The target is a bacterial YCII-related domain-containing protein.

Target sequence (residues written without a prefix): MTRPTFLYVLRLAANLQQDSAWTDRERGLVGAHFQYLKAATEAGQVLLAGRTNEPLDKTFGLVIFEADDESAARRFMEGDPAVKAGVMLATLHPYAVALKR

Starting antibody Fv (heavy chain H:, light chain L:, each numbered sequentially): VH: QVQLVESGPGLVQPSQSLSITCTVSGFSLTDYRIHWVRQSPGKGLEWLGVIWVGDTKNYNAAFISRLSITKDNSKSQVFFKMNSLQPNDTAVYYCDRTYDNKYGMQYWGQGTLVTVSA VL: DVLMTQSPLSLPVSLGDQASISCRSSQTVLKYSYFDLFEWYLQKPGQSPKLLIYKISNRAYGVPDRFSGSGSGTDFTLKISRVEAEDLGVYYCFQESPDYATFGGGTKLEIK

Folding the sequences together gives this model.
């Protein structure tokens, strides 16, 4: 049986949508966020993680992943270092993979 | 005012561990990340790793199995440890800081030469 | 792994010449990346490396305007409009991503 699939959508916090607002604190948290998703991808929990190549005020990220239920999915999303620290805002969505190569 | 000083052992025997301390002044390690770079005699620059403000670390994949970077913010010190040294690890080792919380390694230490005896 | 290929490896010039140094990355540098920074460094003989250019085209503090950086995607160029003696040394390109960073192999700028 397949585990349920979820999506969370990431956006930069409003105060970080300008390059001049960034410090090494925020850059380090985005690095930890990348490591969190990399580990989850290697473990098979994340199916795809990516980000649009757009300016800071328009860019968004997508994380497509599996979890046992919505409560587990929310814990995974809120465990993301960028979400936890408020560098990125996230919304959680039940998701269905319709097509994949 | 911004200064980084590497302090290392100079000479290391093969298969031993290397420890280098980077002592910083003129800024706080709670505000800036620190990169480590080496340069073998007569060769180019090689990036080894970085320690971020919140202690997140990235390492060059070639070194990840034997490299550890840690720090003590209250002592203004960053610690570089590399195990299982071989003669080809002979190099000048640098720690460096970014330019005014922007991109780029603007501030470099003078470097410390580490020689691994043949 | 990301490979950074610089050309030429050695660039002999006369003082006052224009110089052009190329760097090619095996991985695309994203224009709006938080990390995929592209930089140029100069190491003069007997000195530590010094930052020249950050974020592809921005000059670091105190870098003369005869230095300019450009490029996108996988191809990047550093230009020096009129080479001076203080510009001699080895130039390195540098790329950073979220989980790695890499220097190019270097280009030695030297007198003919």
């Amino acid at each position: 049986m397949t585990r349920p699939t979820f999506l969370y959508v990431l956006r930069l916090a409003a105060n970080l949508q300008q390059d001049s607002a960034w410090t090494d604190r925020e850059r380090g948290l985005v690095g930890a966020h990348f490591q969190y998703l990399k580990a989850a991808t290697e473990a098979g929990q994340v199916l795809l993680a990516g980000r649009t190549n757009e300016p800071l005020d328009k860019t968004f990220g997508l994380v497509i992943f599996e979890a046992d239920d919505e409560s587990a999915a929310r814990r995974f999303m809120e465990g993301d270092p960028a979400v936890k620290a408020g560098v990125m805002l996230a919304t959680l969505h039940p998701y269905a993979v319709a097509l994949k190569r | 005012q911004v200064q980084l000083v590497e302090s290392g052992p100079g000479l290391v025997q093969p298969s031993q561990s290397l420890s280098i301390t980077c002592t910083v002044s003129g800024f706080s390690l709670t505000d800036y990340r620190i990169h480590w770079v080496r340069q073998s005699p007569g060769k180019g620059l090689e990036w080894l790793g970085v320690i971020w403000v919140g202690d997140t670390k990235n390492y060059n994949a070639a070194f990840i199995s034997r490299l550890s970077i840690t720090k003590d913010n209250s002592k203004s010190q960053v610690f570089f440890k590399m195990n299982s040294l071989q003669p080809n690890d002979t190099a000048v080792y640098y720690c460096d800081r970014t330019y005014d919380n922007k991109y780029g390694m603007q501030y470099w230490g003078q470097g410390t030469l580490v020689t691994v005896s043949a | 792994d990301v490979l950074m290929t610089q050309s030429p490896l050695s660039l002999p010039v006369s003082l006052g010449d224009q110089a052009s140094i190329s760097c090619r990355s095996s991985q695309t540098v994203l224009k709006y990346s938080y990390f995929d920074l592209f930089e140029w460094y100069l190491q003069k003989p007997g000195q530590s490396p010094k930052l020249l250019i950050y974020k592809i085209s921005n000059r670091a503090y105190g870098v003369p305007d005869r230095f300019s950086g450009s490029g996108s995607g996988t191809d990047f160029t550093l230009k020096i409009s009129r080479v001076e003696a203080e510009d001699l040394g080895v130039y390195y390109c540098f790329q950073e991503s979220p989980d790695y960073a890499t220097f190019g192999g270097g280009t030695k700028l030297e007198i003919k």

All structures and binding effects here are computed rather than measured, and they could be mistaken.

Taken together, the first round's mutations, H:W52Y, H:T56I and H:N101D, appear to disfavor binding in the model. In CDR-H2, the tyrosine keeps the tryptophan's contacts with R27 and G28 and adds D24, while the isoleucine extends from A32 to G28. In CDR-H3, H:D101 only skims the target, and H:Y103 loses its contact with R27. An aspartate near D24 may be repelled, but the cost cannot be assigned to one mutation. The starting design remains the parent sequence, which is replaced only when a variant improves on it.

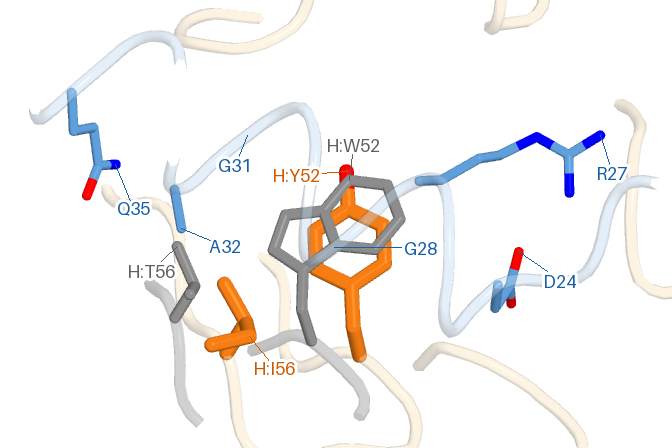
H:W52Y and H:T56I beside D24, R27, G28 and A32, with old side chains gray, new ones orange and target residues blue. Each close-up shows one of several predicted models, with close polar atoms joined by dashes; the text counts only contacts that most of the models share.

If H:V53F, L:S33N and L:P98I are applied next, binding is predicted to go down. The phenylalanine meets D24 and R25 just as valine does, and L:33 stays marginal to R51. The isoleucine in CDR-L3 adds V30 and G31 to the existing F34 contact. Elsewhere, however, H:T56 leaves A32, H:K57 loses its backbone hydrogen bond to Q35, and L:Y34 leaves M88. The added bulk may nudge the binder out of position.

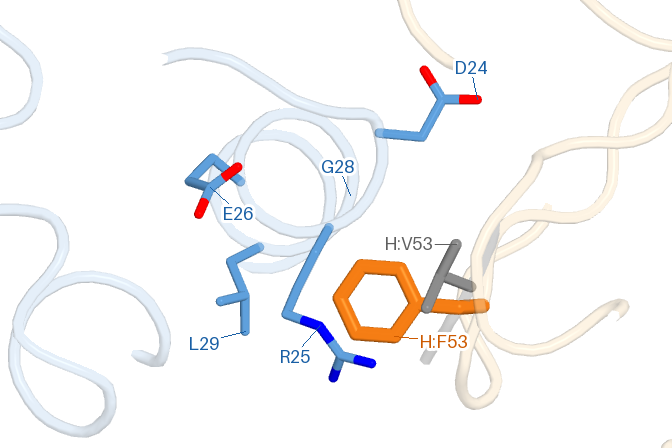
H:V53F with D24, R25 and neighboring target residues.

The predicted effect of H:Y32N, H:Y103E, L:P98G and L:D99N on binding is negative. H:32 is peripheral before and after, but each of the other mutations removes an interaction. H:E103 does not hold R27 despite its opposite charge, and glycine at L:98 has no side chain to lay against F34. L:N99 still meets F34, but a neutral amide cannot keep the salt bridge to K38. L:K55 also ends up near the like-charged R27.

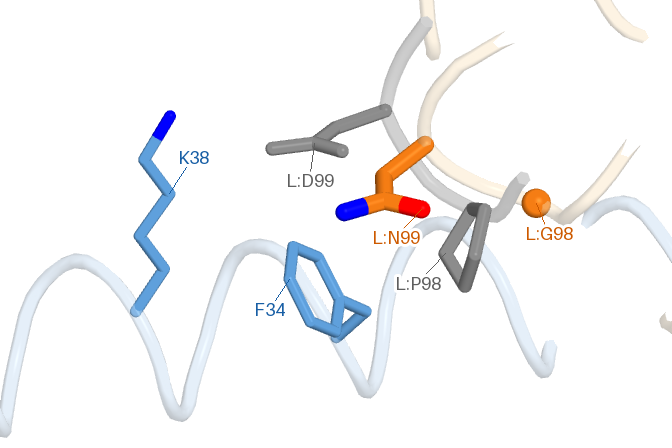
L:D99N and L:P98G near F34 and K38.

As a set, H:R33K, H:T98V and L:L30Y appear to disfavor binding in the prediction. In CDR-H1, lysine retains the backbone hydrogen bond and contact with D24 but loses arginine's salt bridge. Keeping the charge evidently need not keep the pairing, perhaps because arginine reaches farther. The other two positions contact the target much as before, while H:T56, H:K57 and H:Y103 lose their hold on A32, Q35 and R27.

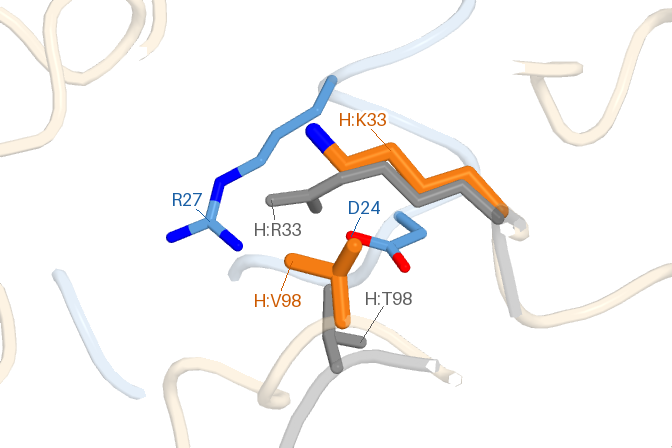
H:R33K and H:T98V near D24 and R27.

If H:V53P alone is applied, binding is expected to go up. Proline lies against D24 and R25 as valine does, so the contacts do not explain the gain. Its ring restricts the backbone and may hold CDR-H2 in a shape that suits this helical surface. H:P53 joins the parent sequence.

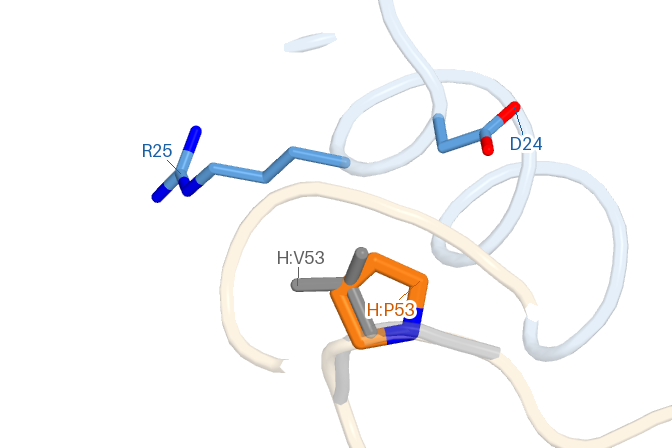
H:V53P against D24 and R25.

The computed effect of H:W52K, H:K57H and L:P98L on binding is strongly negative. The variant cannot be placed on the target with confidence, so its contacts are unknown. In the parent, H:W52 covers D24, R27 and G28, H:K57 makes a backbone hydrogen bond with Q35, and L:P98 rests on F34. Replacing a broad aromatic ring with a positive charge beside R27 is a plausible cause, though not an isolated one.

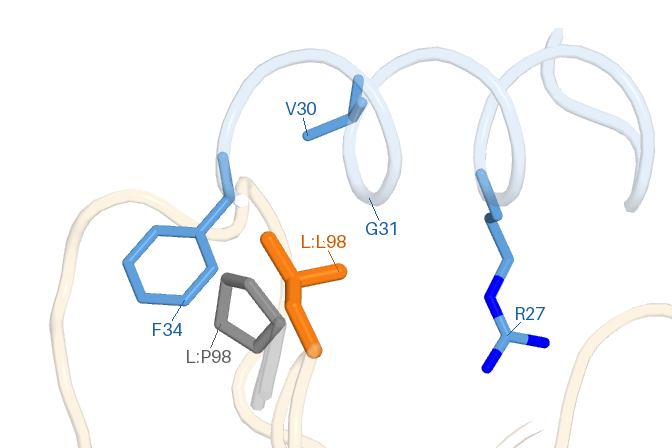
L:P98L with R27, V30, G31 and F34.

Taken together, L:Y32E, L:Y34V and L:D99Q appear to be roughly binding-neutral in the model. The contacts nevertheless change considerably. In CDR-L1, L:Y32 lies along the loop of N53, E54 and P55, which glutamate hardly reaches. L:Y34 sits among L12, W22, V30, R51, L56 and M88, whereas valine meets only D19, W22 and L56. The K38 salt bridge also goes. L:F35 shifts from R27 toward L12, W22 and R51, and may compensate by filling the vacated space. The parent sequence stays.

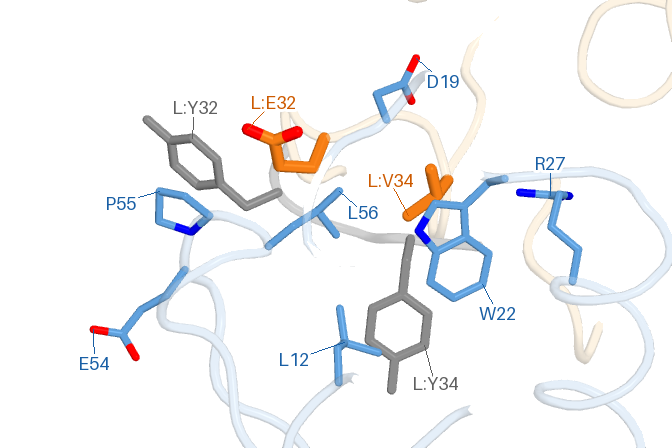
L:Y34V and L:Y32E with L12, W22, P55, L56 and nearby target residues.

If H:R33Y, H:K102D, L:L37I and L:K55R are applied, binding is predicted to fall sharply. H:Y33 touches D24 and R27 but cannot form the salt bridge, and H:K102D reverses a charge near the acidic D24. L:37 loses a faint contact with R27, while L:R55 preserves the pairing with D19. H:W52 also leaves D24, and H:K57 and H:N58 lose their hydrogen bonds to Q35. Both rounds that replace H:R33 fare poorly, which suggests that its salt bridge matters, although neither tests it alone.

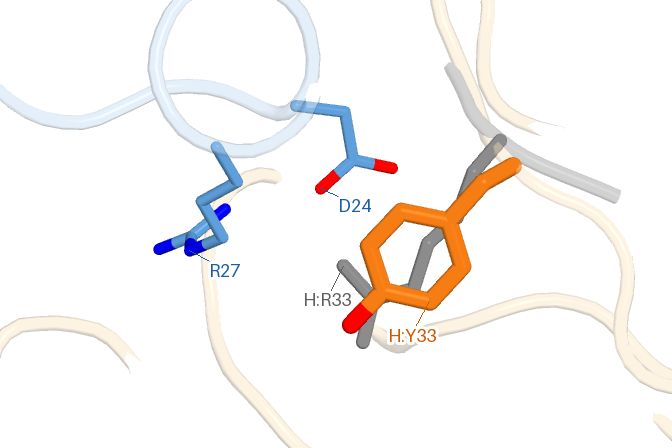
H:R33Y beside D24 and R27.

The predicted effect of H:T56L on binding is about neutral. Threonine touches only A32, while leucine spreads over G28, G31, A32 and Q35. These small glycine and alanine residues leave room on the helix for a larger nonpolar side chain, but the extra contact brings no clear benefit here, and the mutation is not kept.

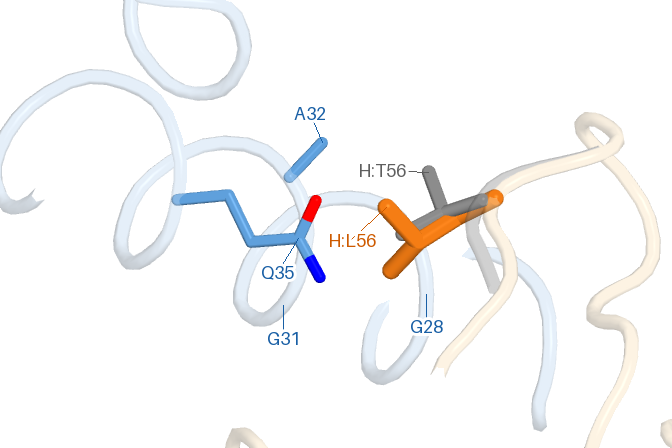
H:T56L over G28, G31, A32 and Q35.

In combination, H:D31N, H:P53L and H:N58S appear to disfavor binding in the model. H:N31 loses a light touch on D24 and R25, and leucine at H:53 keeps D24 but not R25, while giving up proline's rigidity. Serine at H:58, shorter than asparagine, no longer hydrogen bonds to Q35. H:Y103 also releases R27 and L:Y32 loses contact with N53. New contacts from L:F35 to R51 and L:P98 to V30 apparently do not make up the difference.

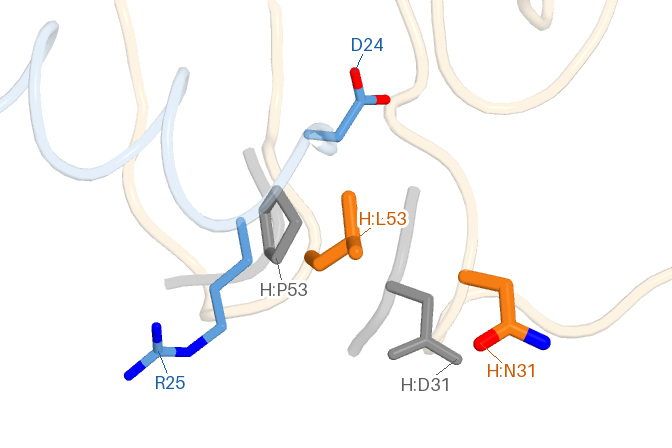
H:P53L and H:D31N near D24 and R25.

If H:G54L, H:T56I, H:K102G and L:D36T are applied, binding is expected to go up. Glycine at H:54 makes no lasting contact, but leucine reaches R25 and L29, and H:I56 extends from A32 to G28 and L29. The two nonpolar side chains thus close around L29, a likely source of the gain. H:K102G removes a positive charge near R27, L:36 stays off the target, and H:Y103 loses its hold on R27. H:T56I also features in the unfavorable first round, so its value may depend on its neighbors. All four mutations enter the parent sequence.

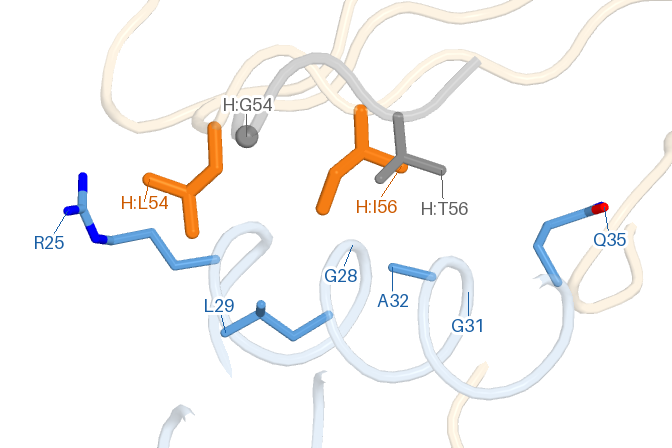
H:T56I and H:G54L with R25, G28, L29 and A32.

The computed effect of H:D55N on binding is essentially neutral. Neither side chain engages the target consistently, even though the position lies between H:L54 and H:I56, so its charge seems to matter little. Across the interface, L:D99 gains a contact and a hydrogen bond with Q35, without a net benefit. The parent keeps H:D55.

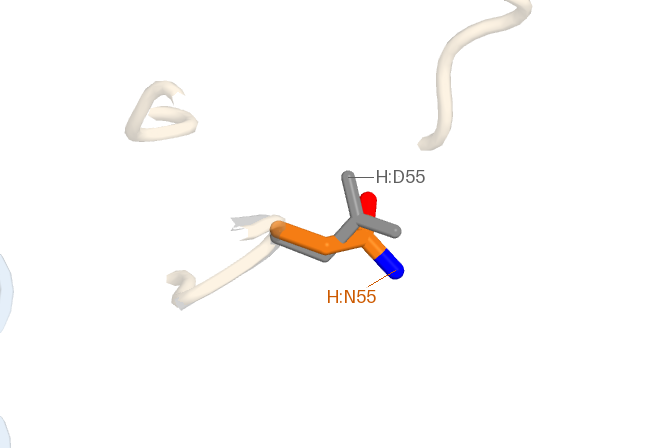
H:D55N, with no target residue close enough to be drawn.

Taken together, H:T98P, H:Q106A and L:L37F appear to favor binding in the prediction. Direct contacts explain little of this. H:98 grazes D24 before and after, H:106 remains away from the target, and L:F37 only just reaches R27. The proline may stiffen the base of CDR-H3, and the phenylalanine may support the neighboring loops, but these are inferences. All three are carried into the parent sequence.

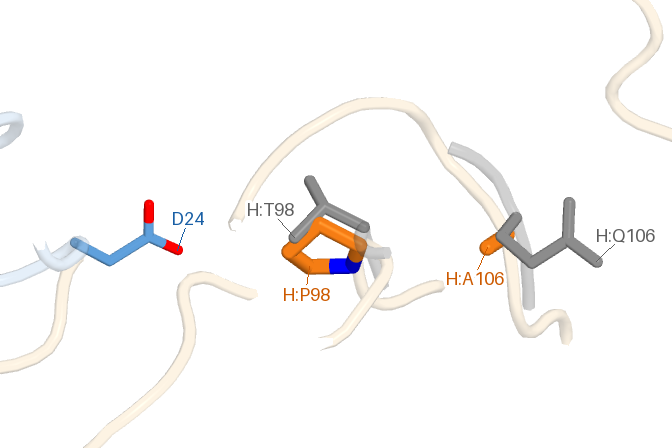
H:T98P and H:Q106A, with D24 of the target.

If H:D31S, L:L30P, L:Y34R and L:F35Y are applied, binding is predicted to go down. The first two positions remain marginal. L:R34 gives up tyrosine's contacts with L12, V30, R51, L56 and M88, keeps W22, and pairs with D19 while sitting near the like-charged R27. L:K55 loses its own bridge to D19, so one pairing merely replaces another. L:Y35 trades R27 for F34 and R51, and new hydrogen bonds form to Q35 and N53. Withdrawing a ring from a largely nonpolar pocket in favor of a charge may outweigh those gains.

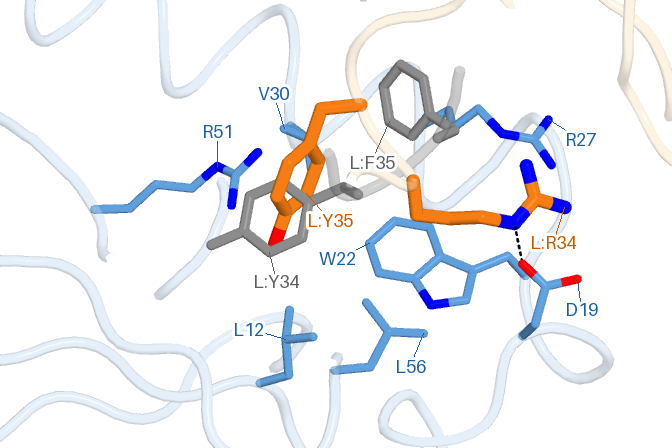
L:Y34R and L:F35Y among L12, D19, W22, R27, V30, R51 and L56.

The modelled effect of H:G102R, L:Y32I and L:S33Y on binding is negative. L:I32 keeps the backbone hydrogen bond to R51 but loses the one to N53, along with the ring's contact along N53, E54 and P55. L:Y33 gains F34, and both it and L:K31 make backbone hydrogen bonds with R51. In CDR-H3, H:R102 meets D24, but H:N101 loses its backbone hydrogen bond to R27. The new contacts seem to be a poor exchange for the old.

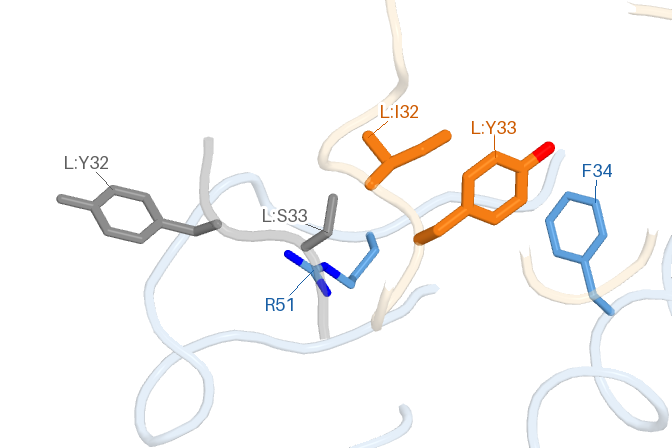
L:Y32I and L:S33Y near F34 and R51, with the old binder laid onto the new pose.

As a group, H:W52E, H:G102D, L:Y34E and L:F35Y appear to disfavor binding strongly in the model. No reliable arrangement of the complex emerges, so only the parent's contacts can guide the explanation. H:W52 covers D24, R27 and G28, L:Y34 fills the pocket by W22, and L:F35 meets W22, R27 and V30. Burying glutamates in place of the first two rings would cost both surface contact and hydration, and H:D102 adds a further negative charge near D24.

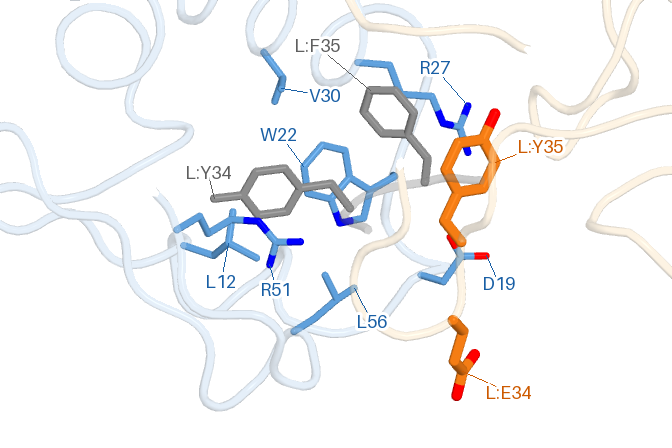
L:Y34E and L:F35Y near L12, W22, V30 and R51, with the variant laid onto the earlier design's pose.

If H:L54H alone is applied, binding is expected to go down. Histidine touches R25 and L29 just as leucine does, so the difference probably lies in the chemistry of the contact. A flat, polar ring is likely a poorer partner for L29 and the aliphatic stem of R25. The parent keeps H:L54.

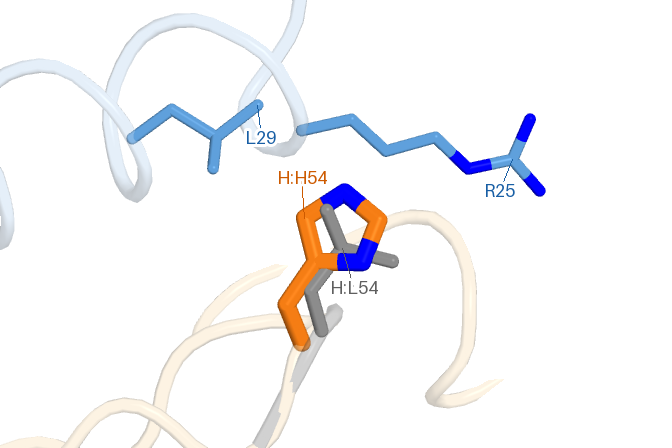
H:L54H against R25 and L29.

The best design is therefore the current parent sequence, carrying H:V53P, H:G54L, H:T56I, H:T98P, H:K102G, H:Q106A, L:D36T and L:L37F. Its complex is modelled with confidence, and it is predicted to bind far better than the starting design.

Final sequence: VH: QVQLVESGPGLVQPSQSLSITCTVSGFSLTDYRIHWVRQSPGKGLEWLGVIWPLDIKNYNAAFISRLSITKDNSKSQVFFKMNSLQPNDTAVYYCDRPYDNGYGMAYWGQGTLVTVSA VL: DVLMTQSPLSLPVSLGDQASISCRSSQTVLKYSYFTFFEWYLQKPGQSPKLLIYKISNRAYGVPDRFSGSGSGTDFTLKISRVEAEDLGVYYCFQESPDYATFGGGTKLEIK

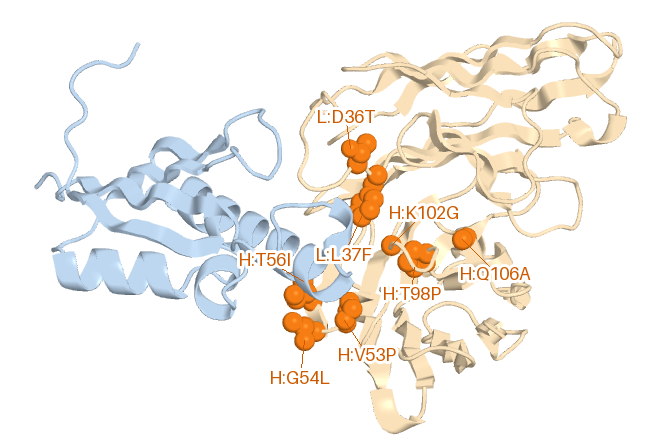
The whole final complex, with the target pale blue, the binder pale orange and side chains that differ from the start as orange spheres.

For this target, the predictions favor a nonpolar CDR-H2 face along the helical stretch from D24 to A32: tryptophan at H:52 over R27 and G28, proline at H:53 beside D24, and leucine at H:54 with isoleucine at H:56 around L29. The preferences for proline over valine at H:53 and leucine over histidine at H:54 are the best supported, because each rests on a single mutation.

On the light chain, they favor keeping L:Y32 along the N53 to P55 loop, L:Y34 in the pocket lined by L12, W22, V30, L56 and M88, L:F35 beside it, and L:P98 against F34. This side has some tolerance, since a variant with glutamate at L:32 and valine at L:34 holds level. Charges suit positions with a partner: H:R33 with D24, L:K55 with D19 and, less critically, L:D99 with K38. Proline at H:98, glycine at H:102, alanine at H:106, threonine at L:36 and phenylalanine at L:37 belong to favorable sets, with their individual contributions unresolved.

The predictions argue against charged residues at H:52 or L:34, replacing H:R33, larger side chains at H:53, and aspartates in CDR-H3 near D24, although all of these warnings come from combined mutations. They also give little reward to extra contact alone, favoring side chains whose chemistry matches the surface they cover.